A phenylalanine on a helix near the end of the target chain marks this binding site, where several binder helices meet around its ring. The target is a JAB domain-containing protein from Anaerobutyricum, possibly a single domain of it, and the binder is a 91-residue minibinder. All structures and binding effects here are computed, not measured, and may be mistaken.

Target sequence: MEIKVSEVMQREDNSLYLKEIEVINYEKMKILNTPDNVVKLMTDVFEINKKISEEIFVIALTTDSKPLHFFRLNRGTVNTSLFDTRGLMISLLLANASAFVVIHNHPSGGILPSKPDIVMTQKLNKAAELLGLTFADHIIVGKREDHYSFREFYDDLAKVQ

Starting binder: MSEQELDGNELRGDPEEKKEFFQGLFSDDVEKKKKAYEKVLKVLKKKLKENPGNKELEEAVERLERAIETGEFDEEDAIYMVKGVEAIKKL

Here is the predicted structure of the unmutated complex.
Amino acid sequence: MEIKVSEVMQREDNSLYLKEIEVINYEKMKILNTPDNVVKLMTDVFEINKKISEEIFVIALTTDSKPLHFFRLNRGTVNTSLFDTRGLMISLLLANASAFVVIHNHPSGGILPSKPDIVMTQKLNKAAELLGLTFADHIIVGKREDHYSFREFYDDLAKVQ
Amino acid sequence: MSEQELDGNELRGDPEEKKEFFQGLFSDDVEKKKKAYEKVLKVLKKKLKENPGNKELEEAVERLERAIETGEFDEEDAIYMVKGVEAIKKL
Repeated sequence: MEIKVSEVMQREDNSLYLKEIEVINYEKMKILNTPDNVVKLMTDVFEINKKISEEIFVIALTTDSKPLHFFRLNRGTVNTSLFDTRGLMISLLLANASAFVVIHNHPSGGILPSKPDIVMTQKLNKAAELLGLTFADHIIVGKREDHYSFREFYDDLAKVQ
Repeated sequence: MSEQELDGNELRGDPEEKKEFFQGLFSDDVEKKKKAYEKVLKVLKKKLKENPGNKELEEAVERLERAIETGEFDEEDAIYMVKGVEAIKKL
């Protein structure tokens, strides 16, 4: 698949477009329909598990879980007071996304969500519902491929009940 | 009409039920939030009964019961839910 790292740009007339900053070929998979596939891609291509600070990516997807664009958010933006929900939603709408996944790392290696992670998830869930987007998952990566998936929380609950 | 995910990777549980649960858990709608909390609470209480004295299960159950009874929900409630389920997975 092609991994298109993109950002929203503005023309002189204030019209918006998506600029592909970087395009990387990755042949190990074709769709991102499981947390394991997302984590493997993000660790193989971006080494998100090895970064010394928190990095957040948002992956715009088709209804078939094929990646359209990868949006890299600024480092250190997990603090909800600095998180740009408006800019992210503009990016997803310009990408013509049907769904999206949020993925970030904890440099400490812990994978359980923090309070800021929960607040961000709640905020994005509200925005996605309003705009008709599917918020497919929020994934936290620790060391190696160790991860937590909010989507798998329901599956774990269903499994143990 | 678009096709559903048919690429050989299986999702666990009903996709619509999973989506509804996730949305309810993070909703501002009190009734949707209560429904999601009650689903979690039912599982945690069953497992606590099977494993008396488990601190993480006790804390999660107490917190969720209080939230449901008072209607006062907090972002930190989800942290307790996650810790409770992770404790079950270690059993």

That phenylalanine is target F153, and binder helices 2, 3 and 5 all reach it. Each variant is made from the best design so far and compared with it. Replacements always refer to the binder, and residues numbered above 100 always belong to the target.

## Variant 1: E5D+L11V

E5, in helix 1, grazes target N33, while L11, in the following loop, grazes target N33 and R151. With E5D+L11V, the complex is predicted to be about as stable as before. D5 only brushes target T34, and V11 finds no lasting partner. Neither original side chain seems to contribute much, and the starting design is kept.

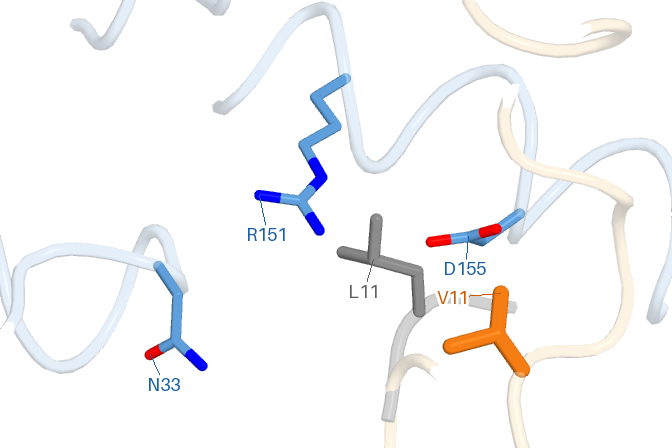
L11V near target N33, R151 and D155, with the old side chain gray, the new one orange and target residues blue. Dashes in these pictures mark polar contacts in a single prediction; the text follows the consensus of the predictions, so the two can differ.

## Variant 2: Q23R

Q23, in helix 2, hydrogen-bonds to target N125 through its backbone. The predicted effect of Q23R is probably a wash. Arginine forms a salt bridge with target E129, but the backbone bond disappears, so one polar contact may simply pay for the other. Q23 stays.

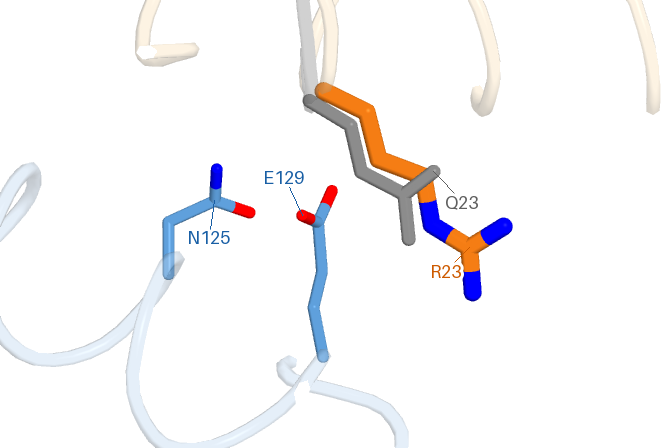
Q23R with target N125 and E129.

## Variant 3: S2T

S2, in helix 1, has no persistent contact with the target. The S2T variant is expected to bind about as strongly as the best design so far. Threonine also stays clear of the interface, presumably leaving its extra methyl group nothing to bury against. It is not adopted.

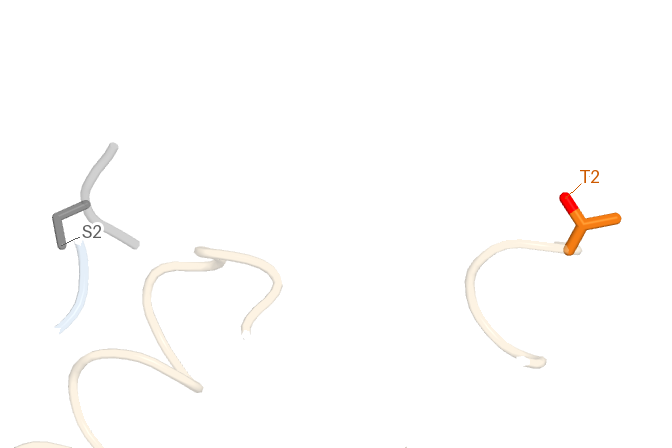
S2T, with no target residue close enough to be drawn.

## Variant 4: L11Y+V40F

L11 lies at the fringe of the interface, while V40, in helix 3, rests against target F153 and L157. For predicted binding, L11Y+V40F is strongly detrimental. Y11 spreads over target N33, T34, P35, A136 and R151 and hydrogen-bonds to D137, while F40 keeps the valine's partners.

The added contacts do not explain the loss. Either ring might strain the fit, but their effects cannot be separated, and both are discarded.

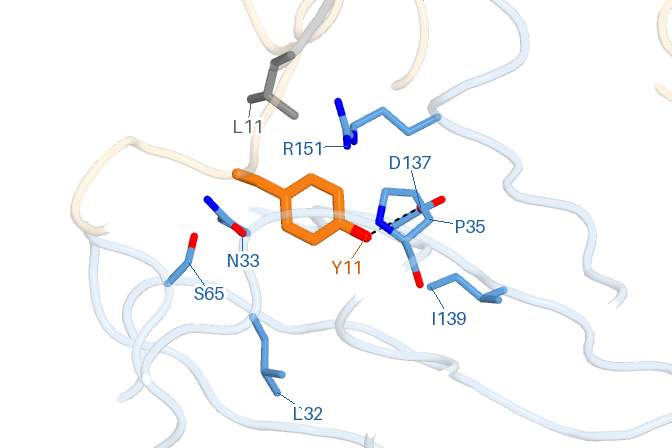
L11Y among target L32, N33, P35, S65, D137, I139 and R151.

## Variant 5: Q23H

Q23 still offers target N125 only a backbone hydrogen bond. If the binder acquires Q23H, the modelled complex becomes more stable. Histidine preserves that bond, adds another to N125 and lies against target F135. A compact ring that can both hydrogen-bond and pack seems well suited to this partly polar edge. Q23H is carried forward.

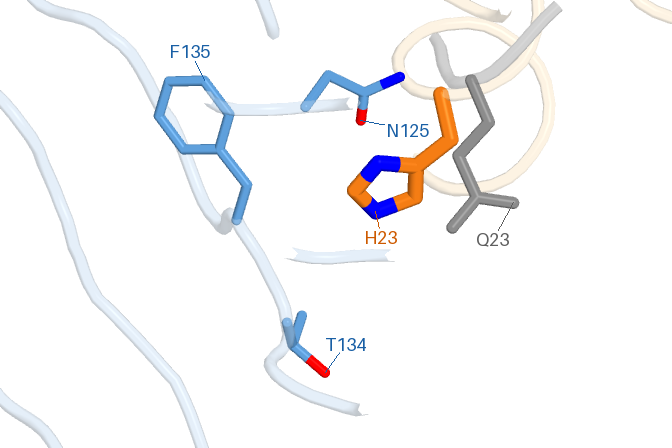
Q23H with target N125, T134 and F135.

## Variant 6: G24F+E76D

G24, in helix 2, makes no regular target contact, and E76, in helix 5, leans on target K115 and forms a salt bridge with it. G24F+E76D is a probable improvement in predicted binding. Yet F24 has no consistent partner, and D76 only skims K115 in this model. Elsewhere, binder K33 gains a hydrogen bond to target Q122, and binder V43 meets V160.

The replaced residues' contacts do not account for the gain. Removing a flexible glycine may steady helix 2, but neither replacement is tested alone. Both are carried forward.

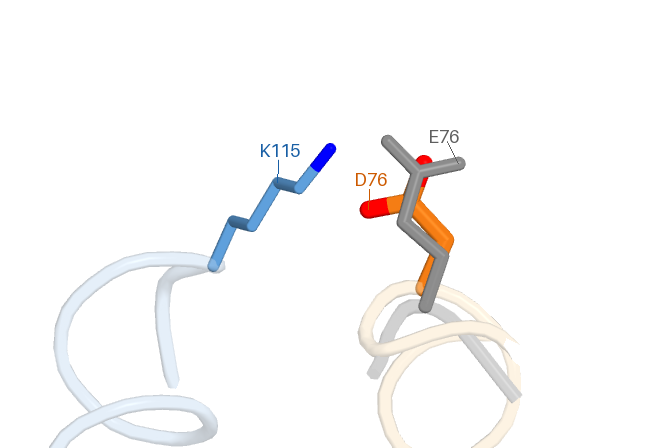
E76D beside target K115.

## Variant 7: H23D

H23 is hydrogen-bonded to target N125. The H23D variant is predicted to bind less strongly than the best design so far. Aspartate loses those bonds and only brushes N125 and R151, while binder F22 loses touch with target F135. A short, charged side chain probably cannot reproduce the histidine's fit, so H23 stays.

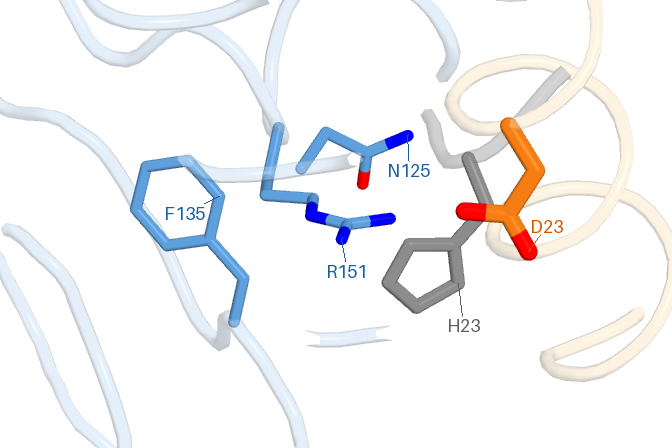
H23D with target N125, F135 and R151.

## Variant 8: R12V+K19D

The backbone of loop residue R12 hydrogen-bonds to target Y154, and K19, in helix 2, grazes T134 and R151. As far as computed binding goes, R12V+K19D is neutral. D19 forms a salt bridge with R151, and V12 settles against target T63. Meanwhile, binder L11 leaves Y154, L157 and A158, which it touches in the best design so far. Gains and losses may cancel, and neither replacement is kept.

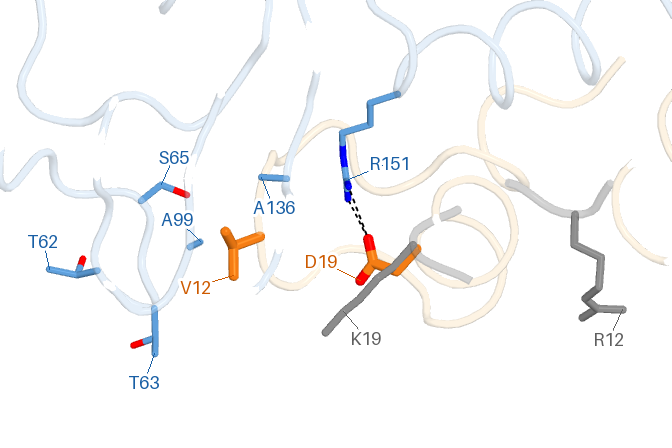
R12V+K19D near target T62, T63, S65, A99, A136 and R151.

## Variant 9: M81Q+E86M

In helix 5, M81 lies against target F153, and E86 sits near the like-charged D156. With M81Q+E86M, the complex is predicted to be far less stable. Q81 still meets F153, and M86 reaches target I111 and Y148.

Removing a charge repulsion does not rescue this pair. Placing a polar amide against the central aromatic ring may be costly, although the loss cannot be assigned to either replacement. Both are dropped.

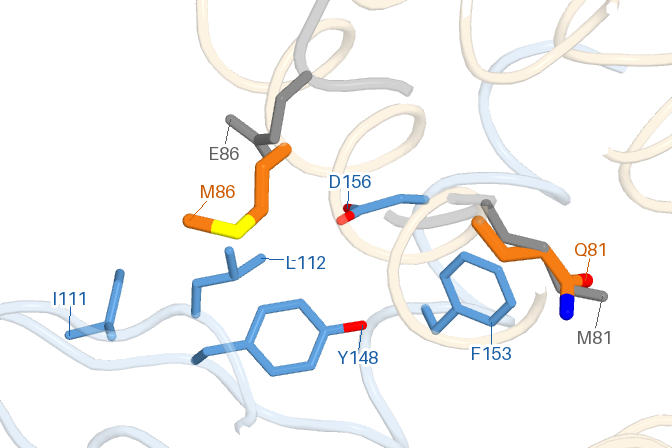
M81Q+E86M with target I111, L112, Y148, F153 and D156.

## Variant 10: K19L

K19 makes only glancing contact with target T134 and R151. For K19L, the prediction is a probable improvement. Leucine packs against R151, neighboring binder F22 extends to target A136 and D137, and H23 hydrogen-bonds to the backbone of F135.

An arginine has a hydrocarbon stem as well as a charged tip, and leucine can cover that stem. Removing the lysine's positive charge may help too, but the acidic D19 brought no net gain alongside R12V, which suggests that packing matters. K19L is carried forward.

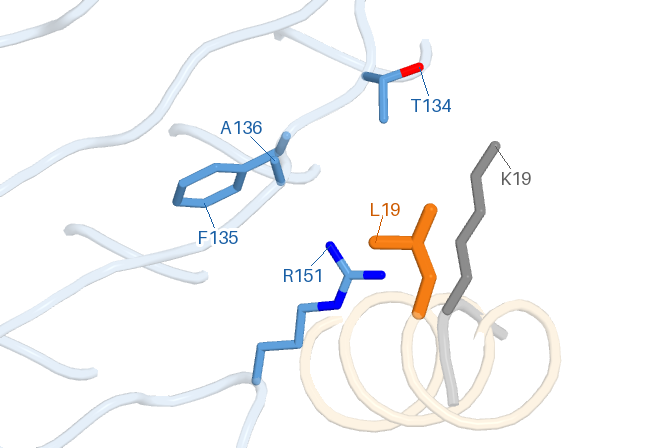
K19L with target T134, F135, A136 and R151.

## Variant 11: G13V

G13, in the loop before helix 2, makes a backbone hydrogen bond to target Y154. The G13V variant is expected to bind about as well as the best design so far. Valine touches target D155 instead, and binder L11 loses its contacts with Y154, L157 and Q161. The loop appears able to rearrange at little cost. G13 is retained.

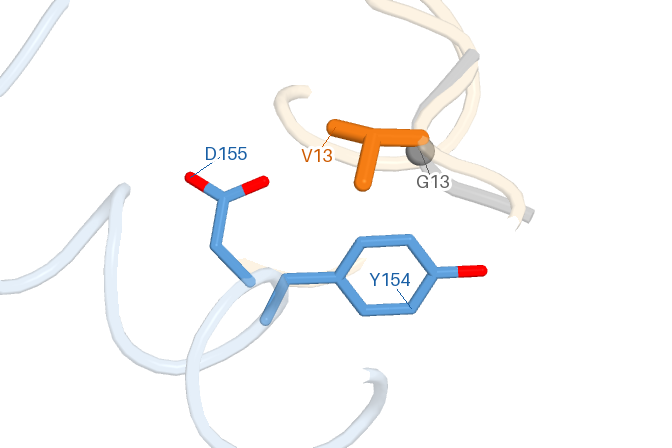
G13V beside target Y154 and D155.

## Variant 12: L11E

L11 now lies against target Y154, L157 and A158, with a backbone hydrogen bond to Q161. For predicted binding, L11E is neutral. Glutamate merely skims target N33 and R151, and the backbone bonds from binder R12 and G13 to Y154 vanish. Since so much can go without a penalty, these loop contacts probably add little. L11 stays.

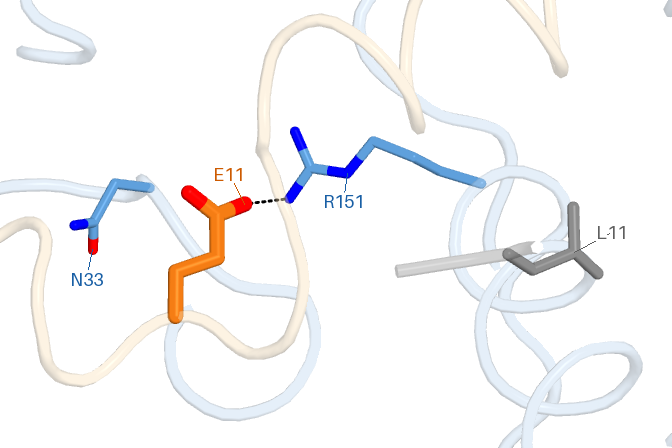
L11E near target N33 and R151.

## Variant 13: L11W+H23W

L11 rests on the target's last helix, while H23 hydrogen-bonds to N125 and the backbone of F135. If the binder acquires L11W+H23W, the modelled complex becomes much less stable. W23 keeps both bonds, but W11 moves to a patch that includes target N33, P35, D137 and R151, and binder F22 loses A136.

Y11 occupied much the same patch in another strongly impaired variant, whereas valine and glutamate were tolerated. A large ring at position 11 is therefore suspect, though both aromatics came with a second replacement. Neither tryptophan is kept.

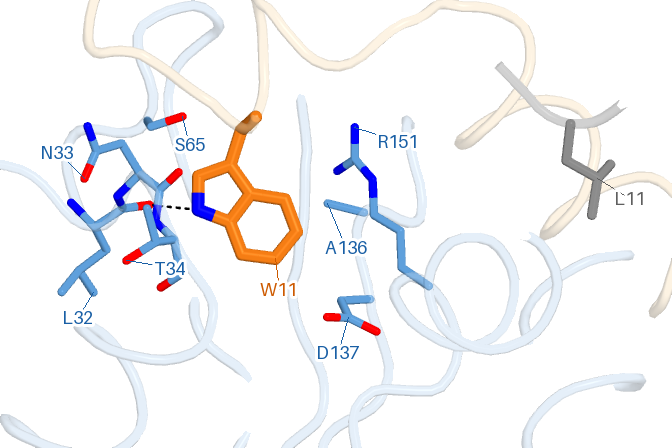
L11W among target L32, N33, T34, S65, A136, D137 and R151.

## Variant 14: K39G+V85R

K39, in helix 3, grazes target L157, and V85, in helix 5, sits against F153 and D156. K39G+V85R is a probable impairment of predicted binding. R85 gains a salt bridge with D156 and lies along Y148, F153 and L157, while G39 only brushes Y154. Burying a charge among these nonpolar groups may cost more than the bridge returns, or glycine may loosen helix 3. The pair is set aside.

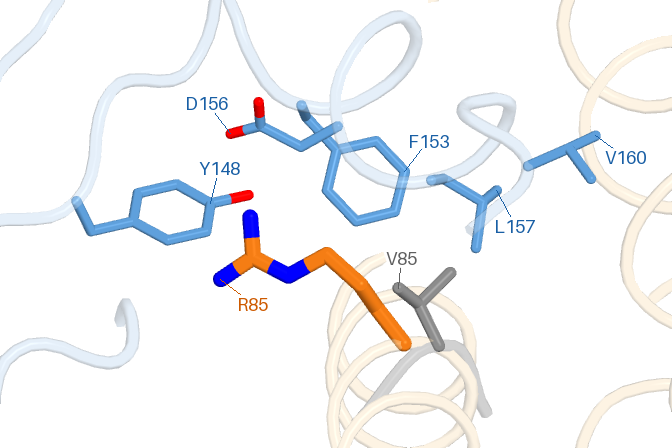
V85R with target Y148, F153, D156, L157 and V160.

## Variant 15: F22M

F22, in helix 2, nestles among target T121, F135, A136, D137, F150 and R151. The F22M variant is predicted to bind about as strongly as the best design so far. Methionine gives up T121 and A136 but keeps the rest, including both phenylalanines. The pocket seems to accept nonpolar bulk without requiring a ring. With no gain, F22 remains.

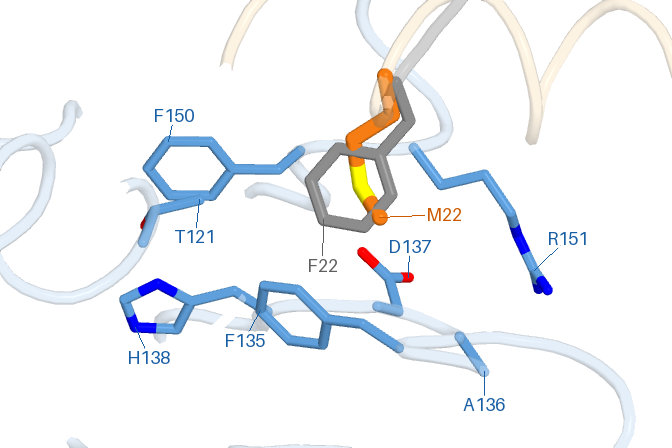
F22M among target T121, F135, A136, D137, H138, F150 and R151.

## Variant 16: F22D+K47H

F22 fills that same pocket, and K47, in helix 3, touches target Q161 and hydrogen-bonds to the backbone of V160. In the computed complex, F22D+K47H is strongly detrimental to binding. H47 preserves the hydrogen bond, but D22 only grazes N125, and the binder settles into a different position. A small acid is a poor match for a pocket lined by phenylalanines and D137, making F22D the likelier cause, although it is not tested alone. Neither replacement is kept.

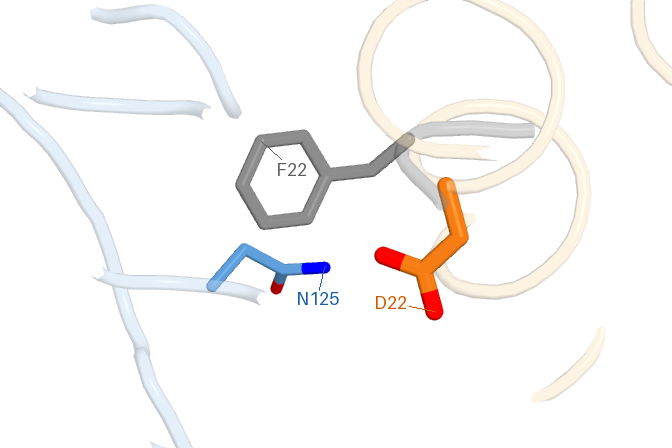
F22D near target N125.

## What this target wants

The best design overall is variant 10, which carries K19L+Q23H+G24F+E76D and is predicted to bind far better than the starting design, with a confidently modelled interface.

Final binder: MSEQELDGNELRGDPEEKLEFFHFLFSDDVEKKKKAYEKVLKVLKKKLKENPGNKELEEAVERLERAIETGEFDEDDAIYMVKGVEAIKKL

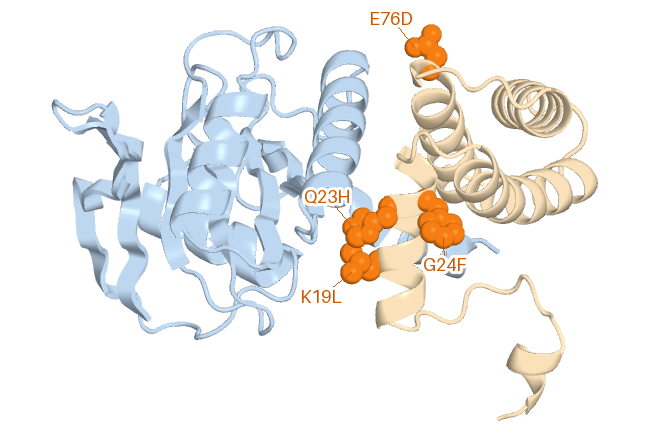
The whole final complex, with the target pale blue, the binder pale orange and side chains that differ from the start as orange spheres.

The predictions favor a nonpolar core. Binder F21, L25, M81, V82 and V85 surround target F153, while V40, V43 and I88 cover L157 and V160. Binder F26, A78 and I79 meet target I118. Many of these positions were never varied, so their role is inferred from contacts.

Helix 2 gives the clearest preferences: phenylalanine or methionine at 22 for the pocket by target F135 and F150, leucine at 19 against R151, and histidine at 23 for N125 and F135. F24 and D76 are favored only as a pair. Around the rim, the final model pairs binder K18, D28, K32, D76 and K89 with target D155, K126, E129, K115 and D156, respectively, although no variant improved by placing a new salt bridge at a replaced position.

The predictions argue against aspartate at 23 and, less certainly because the replacements came in pairs, against an acid at 22, polar or charged groups at 81 and 85, large rings at 11 or 40, and glycine at 39. The other changes in helix 1 and its following loop make little difference. A well-fitted side chain on helix 2 appears to be worth more than a longer list of contacts.